Reading an antibody interface on a DUF1488 protein

The target is a bacterial DUF1488 domain-containing protein, and the sequence used here may be just one domain of it. The modelled binding site spans several strands and their neighbouring loops, with a mix of hydrophobic, polar and charged side chains.

Target sequence: MNQAIIFTDREEWDPIRHGVVCMAQVNGFQIYCCVAAQTLSDRYGSAAEPEQYIALFRQHRWDLEDELEQAILDEAFEDDGWVVI

The binder is an antibody Fv, with heavy and light variable domains: VH: QITLKESGPTLVKPTQTLTLTCTFSGFSLADKFTAVSWIRQPPGKALEWLASIDYFFPGDNNPSLKSRLTVTKDTSKNQVVLTMTNMDPVDTATYYCARANGGLRRGNALDIWGQGTLVTVSS VL: DIQMTQSPSSLSTSVGDRVTITCRASQDISYVLAWYQQKPGKAPKLLIYAADNLESGVASRFSGSGSGTDFTFTISSLQPEDVATYFCQQSYGGTLTFGQGTKLEIK

Co-folded model of the target and the binder:
């Protein structure tokens, strides 16, 4: 069964979660997703500033959103309902 | 223990700009899945959504009113501010702010409301 | 724009009766619908979220059902304190639209 999963094209740095936050709509419900800065650094090269992490996220957006989508389909939600990779 | 309170003028003249502040305690916009919404209710009529704002993104406005509405936040003060331009007598209503505790299980259901403030638009 | 149509607009019935209120969306909203109770001079109170989930601290006589476009709110046995106006509210995709309300009175 397919869920309607739509990502917005907005992203923001979150210093508390230390990652890049974006949002998906899943069957009309809004959920928050986070790609950890450590994940971005491990995969795509070292970064130190929020702008650099945002740039890595934008550069690899399609692959990252595919991963987030798969996590949603697998119901791999954190206790609080966030999807984190 | 969670509370929201609306503050601002209770009487506004036509064409003036209304500014309302929602001050809340017991939670933060930075809490997971938290948003604050502005809702108004003219006397004896239905509720109308005006705007919502969360910690991460700029606010979203009711499309039918979007040119008149600005919503901003000050997370460190636990405040959300609504600005509505070009007020008219038909805008007379009780204005509420309310917390949305969204997410996959809850949607944008408004689980805690302020007491509301009546704003009268009259000469 | 998603419109919500409630039925009936008013209802008068007796203590102990079963009350049914319906809400129809102008398009499919999945189950992203909430029900509120509002007493005169008070802010609305959330009763039900996501169509059929009872909010914490809400009496078990309240229930909801439905998905897609047709939703039902039920009070299994009306109590005197349930005199109020009831509203549905959709939040599909982050926009919010309320039904026009149902005024419930006791005969």
């Amino acid at each position: 069964m397919n869920q309607a999963i739509i990502f917005t094209d907005r992203e923001e740095w979150d210093p508390i979660r230390h990652g890049v936050v974006c949002m998906a709509q899943v069957n009309g419900f809004q959920i928050y997703c986070c790609v950890a800065a450590q994940t971005l650094s491990d995969r795509y090269g070292s970064a130190a500033e929020p702008e650099q992490y945002i740039a890595l996220f934008r550069q690899h957006r399609w692959d990252l959103e595919d991963e987030l989508e798969q996590a949603i389909l697998d119901e791999a939600f954190e206790d609080d309902g966030w999807v984190v990779i | 223990q969670i509370t929201l309170k609306e503050s601002g003028p209770t009487l506004v003249k036509p064409t003036q700009t209304l500014t309302l502040t929602c001050t809340f305690s017991g939670f933060s916009l930075a809490d997971k899945f938290t948003a604050v919404s502005w809702i108004r209710q003219p006397p004896g009529k239905a509720l109308e959504w005006l705007a919502s704002i969360d910690y991460f993104f700029p606010g979203d406005n009711n499309p039918s009113l979007k040119s008149r509405l600005t919503v901003t936040k000050d997370t460190s003060k636990n405040q959300v501010v609504l600005t509505m331009t070009n007020m008219d007598p038909v805008d007379t209503a009780t204005y509420y702010c309310a917390r949305a505790n969204g997410g996959l299980r809850r949607g944008n259901a408004l689980d805690i409301w302020g007491q509301g403030t009546l704003v009268t638009v009259s000469s | 724009d998603i419109q919500m149509t409630q039925s009936p607009s008013s209802l008068s019935t007796s203590v102990g009766d079963r009350v049914t209120i319906t809400c129809r969306a102008s398009q499919d909203i999945s189950y992203v619908l909430a029900w509120y109770q509002q007493k005169p001079g008070k802010a609305p109170k959330l009763l039900i979220y996501a169509a059929d989930n009872l909010e914490s601290g809400v009496a078990s006589r309240f229930s909801g059902s439905g998905s897609g476009t047709d939703f039902t709110f039920t009070i299994s046995s009306l109590q005197p304190e349930d005199v109020a106006t009831y509203f549905c509210q959709q939040s599909y995709g982050g926009t919010l639209t309320f039904g026009q309300g149902t005024k419930l009175e006791i005969k």

Computation decides whether each mutation helps, hurts or leaves binding alone, and none of the structures or outcomes is measured. Numbering runs sequentially along each chain, without an antibody scheme. Each step is compared with the parent sequence, meaning the best design so far. The first parent has no reliable predicted position on the target.

Q: In step 1, does light G93L gain or lose affinity compared with the parent sequence?

A: Neither; predicted affinity is about the same, and the parent stays. Leucine adds a branched hydrophobic side chain to CDR-L3, where glycine has none. Neither version is placed reliably enough to say what it touches.

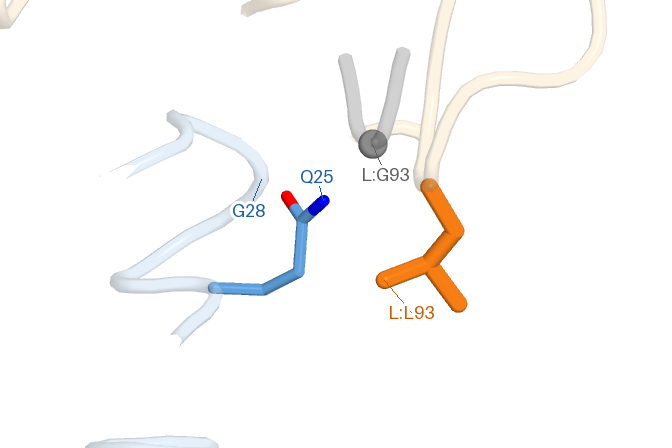
Light G93L near target Q25 and G28, with the old residue in gray, the new one in orange and the target's residues in blue. Dashes in these pictures mark polar contacts in a single prediction; a bond that most other predictions lack is treated as absent in the text.

Q: If we swap in heavy F57N + L104Y, does the binder hold onto the target any differently?

A: Yes, it is predicted to lose hold, so both mutations are dropped. CDR-H2 trades an aromatic ring for a small polar amide, while CDR-H3 trades leucine for a larger ring bearing a hydroxyl. Either could be responsible, and there is no dependable structure to consult.

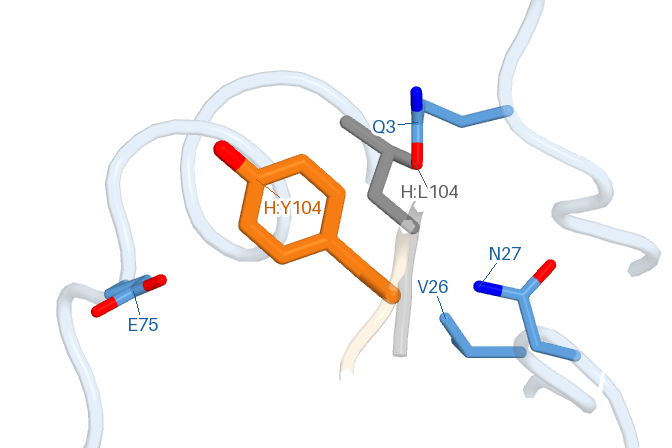
Heavy L104Y near target Q3, V26, N27 and E75, with the old binder overlaid on the new pose.

Q: Does heavy R106N + light G93S undermine the parent sequence?

A: Yes, modelled binding weakens, and the parent stays. The pair removes a positive charge from CDR-H3 and adds a small polar side chain to CDR-L3. The binding geometry is uncertain, and this step cannot separate the two effects.

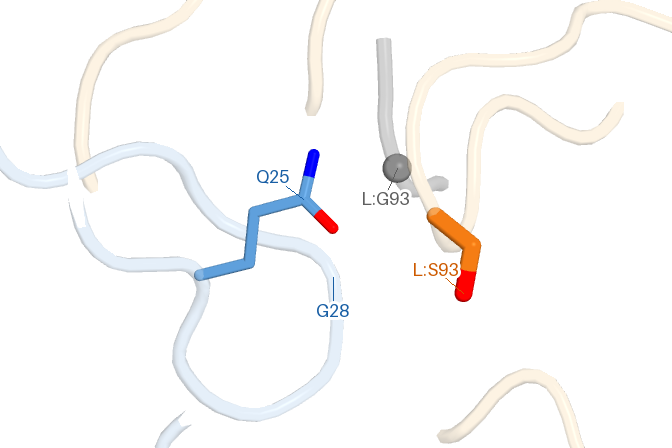
Light G93S with target Q25 and G28.

Q: Say we engineer heavy P58Y + D60Y into the binder. Gain, loss, or no real change?

A: A predicted loss, so neither is kept. Two bulky tyrosines replace a rigid proline and a negatively charged aspartate in CDR-H2. Loop shape or charge could matter, but without a trustworthy pose that remains a guess.

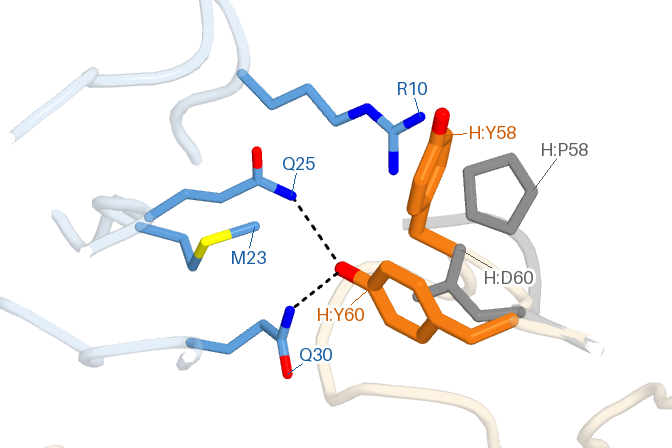
Heavy P58Y + D60Y near target R10, M23, Q25 and Q30, with the old binder overlaid on the new pose.

Q: Does light V32W raise or lower affinity relative to the parent sequence?

A: It lowers predicted affinity, and valine stays. Tryptophan may be too large for this spot in CDR-L1, though neither model is certain enough to show a clash.

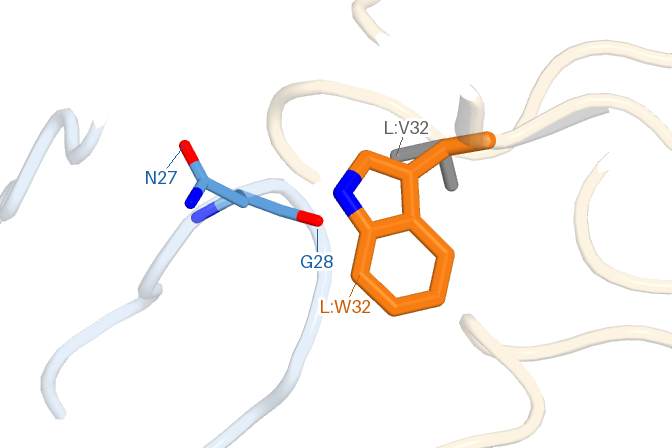
Light V32W beside target N27 and G28, with the old binder superimposed on the new pose.

Q: With light Y31F + G94Q swapped in, does the binder's hold change?

A: Yes, its computed hold loosens, and the pair is set aside. The first mutation strips a hydroxyl from a CDR-L1 ring, and the second puts a long polar side chain into CDR-L3. The interface is unresolved, so contacts offer no explanation.

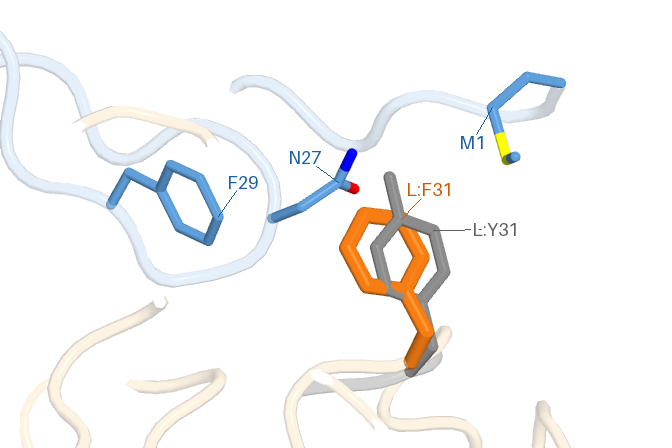
Light Y31F near target M1, N27 and F29, with the old binder superimposed on the new pose.

Q: Does light G94S set the parent sequence back?

A: Yes, it is expected to bind less well and is dropped. Both variants that replace this CDR-L3 glycine fare worse, which may reflect a need for its backbone freedom. Only this step tests the position alone, and it gives no reliable pose.

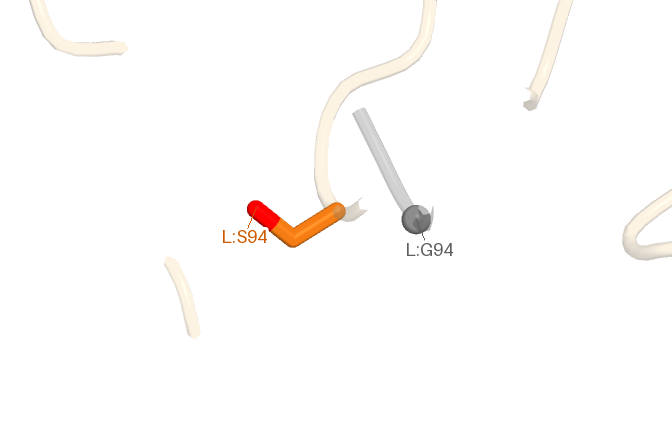
Light G94S, with the old binder overlaid on the new pose and no target residue near enough to draw.

Q: Say we make light G93S on its own. Gain, loss, or no real change?

A: A loss in predicted binding, so the parent stays. Serine may therefore account for some of the loss in step 3. Since the larger leucine is tolerated here, size alone is an unlikely cause, and the uncertain structures cannot settle it.

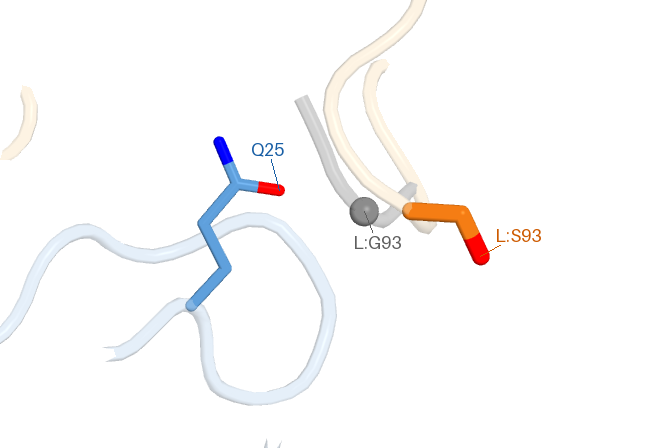
Light G93S near target Q25, with the old binder overlaid on the new pose.

Q: Does heavy A30Y gain or lose affinity against the parent sequence?

A: It gains a great deal of predicted affinity and becomes the new parent. With alanine at this CDR-H1 position, the binder has no convincing placement. With tyrosine it has one, in which the new residue hydrogen bonds to target D14 and rests against target D14 and I16.

Tyrosine suits a patch where an acidic residue lies beside a hydrophobic one, because its hydroxyl can donate a hydrogen bond while its ring covers nonpolar surface. Alanine's methyl group has neither the polarity nor the reach, so the added anchor plausibly helps settle the whole interface.

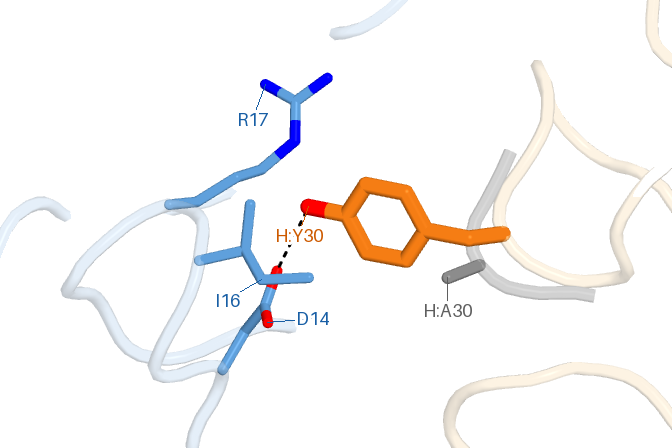
Heavy A30Y with target D14, I16 and R17.

Q: If we swap in light S91G, does the binder hold on any differently?

A: Yes, it is predicted to hold on better, and the mutation joins the parent sequence. Serine and glycine at this CDR-L3 position both just graze target G28, so local contacts do not explain the gain. Elsewhere, heavy R105 now lies against target F29. Removing the serine side chain may let the neighbouring loops settle differently.

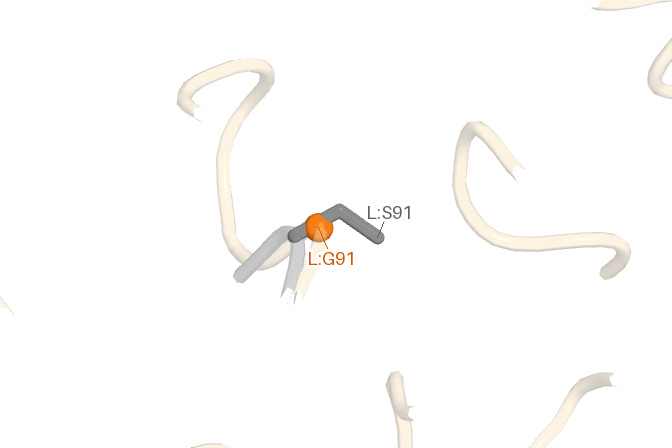
Light S91G, with no target residue near enough to draw.

Q: Does light A50I undermine what the parent sequence already does well?

A: Yes, computed binding falls, and alanine stays. Either residue at this CDR-L2 position sits against target F29, but with isoleucine other contacts disappear. Heavy F33 leaves target I31, heavy R105 leaves target F29, and light S30 leaves target N27. A likely reading is that the bulkier side chain acts as a wedge, keeping its own contact while pushing others apart.

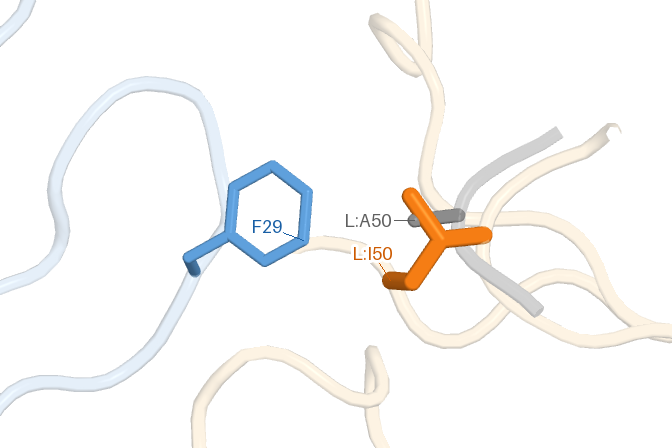
Light A50I with target F29.

Q: Say we engineer in heavy R105F + light Y31R. Gain, loss, or no real change?

A: A predicted gain, and both mutations are carried forward. In CDR-H3, heavy R105 contacts target F29, whereas phenylalanine reaches both F29 and I31. In CDR-L1, light Y31 rests against target F29, whereas arginine only brushes it.

The binder thus gives up one aromatic contact with this hydrophobic patch and gains a broader one from the other chain. That makes phenylalanine a tempting explanation, but neither mutation is tested alone, so the credit belongs to the pair.

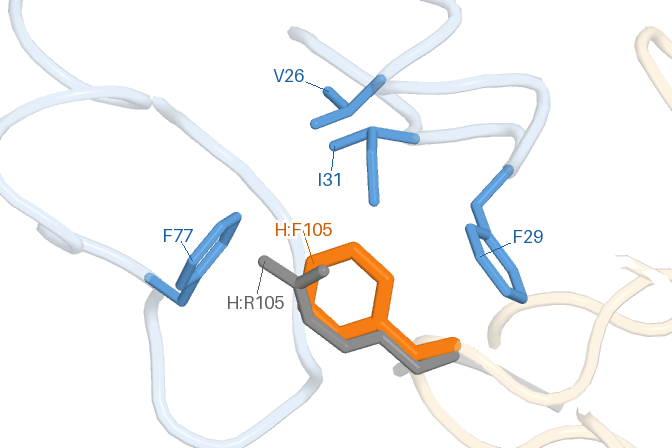
Heavy R105F with target V26, F29, I31 and F77.

Q: Does heavy F33P + F57L raise or lower affinity compared with the parent sequence?

A: It lowers modelled affinity, so the parent stays. In CDR-H2, heavy F57 nestles among target R10, E11, E12, V21, C22, M23 and Y32, and leucine keeps all of these except R10. In CDR-H1, proline retains heavy F33's contact with target Y32 but exchanges target G81 for W82.

Nearby, heavy Y30 loses its hydrogen bond to target D14, and heavy K32 comes away from target D80. Proline may reshape CDR-H1, and leucine may fill its space less well than a flat ring, but their shares of the loss are unknown.

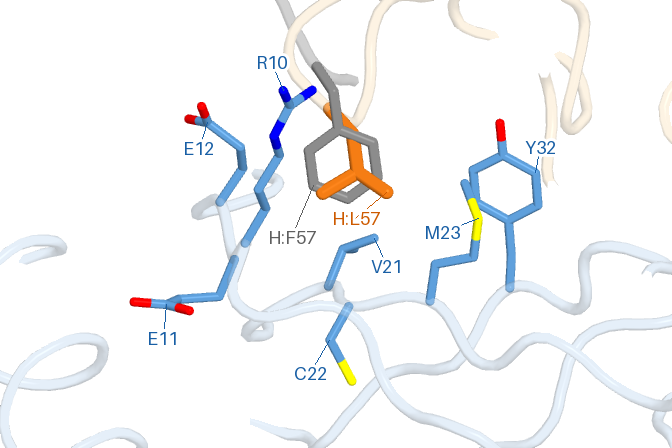
Heavy F57L with target R10, E11, E12, V21, C22, M23 and Y32.

Q: If we swap in heavy P58W, does the hold on the target change?

A: Yes, the predicted hold weakens, and proline is retained. Both residues lie against target R10 and hydrogen bond to it through their backbone. The difference appears next door in CDR-H2, where heavy F57 loses contact with target E12 and Y32. Compact, rigid proline may help position that ring, which would also fit the loss with heavy P58Y + D60Y in step 4.

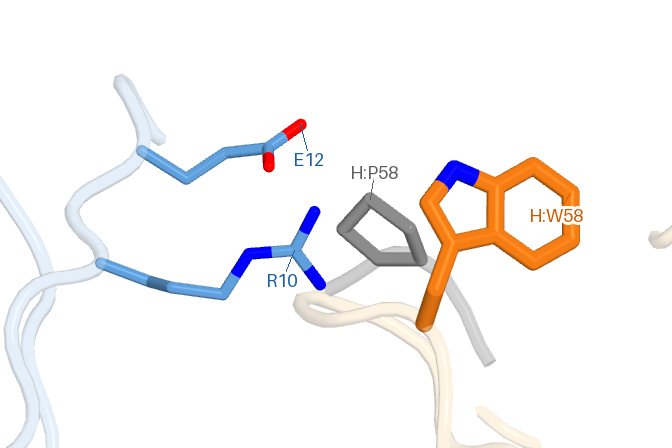
Heavy P58W with target R10 and E12.

Q: Does heavy F33N undermine the parent sequence?

A: No, it keeps pace in predicted binding, and the parent stays as it is. Phenylalanine at this CDR-H1 position touches target Y32 and G81, while asparagine keeps only Y32. The ring appears dispensable, so the loss in step 13 more likely comes from introducing proline, from heavy F57L, or from both.

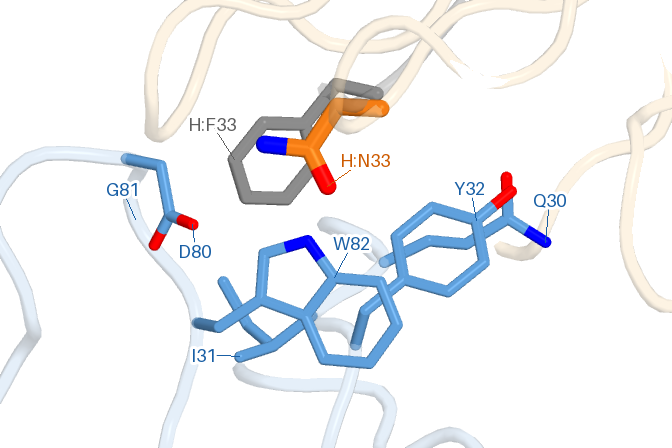
Heavy F33N with target Q30, I31, Y32, D80, G81 and W82.

The best design overall carries heavy A30Y + R105F and light Y31R + S91G. It is predicted to bind far better than the starting antibody, and its interface is modelled with confidence.

Final sequence: VH: QITLKESGPTLVKPTQTLTLTCTFSGFSLYDKFTAVSWIRQPPGKALEWLASIDYFFPGDNNPSLKSRLTVTKDTSKNQVVLTMTNMDPVDTATYYCARANGGLFRGNALDIWGQGTLVTVSS VL: DIQMTQSPSSLSTSVGDRVTITCRASQDISRVLAWYQQKPGKAPKLLIYAADNLESGVASRFSGSGSGTDFTFTISSLQPEDVATYFCQQGYGGTLTFGQGTKLEIK

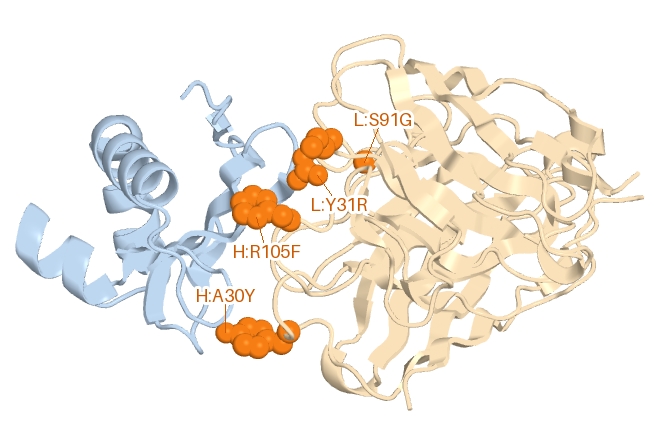
The final complex, with the target in pale blue, the binder in pale orange and the side chains that differ from the start as orange spheres.

So what does this target want from a binder? The predictions most clearly favor tyrosine at heavy position 30, offering a hydrogen bond to target D14 and a ring against I16. They also favor keeping CDR-H2 intact. There, the aromatic heavy F56 covers target D14, V21, Y32 and W82, and heavy F57 spans target R10 to E12, V21 to M23, and Y32. Around those rings, heavy P58 makes its backbone hydrogen bond to target R10, the acidic heavy D60 forms a salt bridge with that same arginine, and heavy D54 hydrogen bonds to target Y32. Of these CDR-H2 residues, only the proline is tested alone.

At target F29, I31 and F77, the models favor hydrophobic cover from heavy L104 and F105, the latter introduced together with light R31, while heavy N108 hydrogen bonds to target Q30. The light chain meets the stretch from target N27 to F29 with compact residues, light S30, V32 and A50, plus the ring of light Y92. Light G93 uses its backbone to hydrogen bond with target Q25 and G28, and glycine is preferred over serine at light positions 91, 93 and 94.

The predictions argue against bulky replacements at light positions 32 and 50 and heavy position 58, and against the tested pairs that remove heavy F57. Heavy position 33 is more forgiving and accepts asparagine. On this surface, a larger side chain can keep its own contacts while costing other residues theirs, so each mutation is best judged across the whole interface.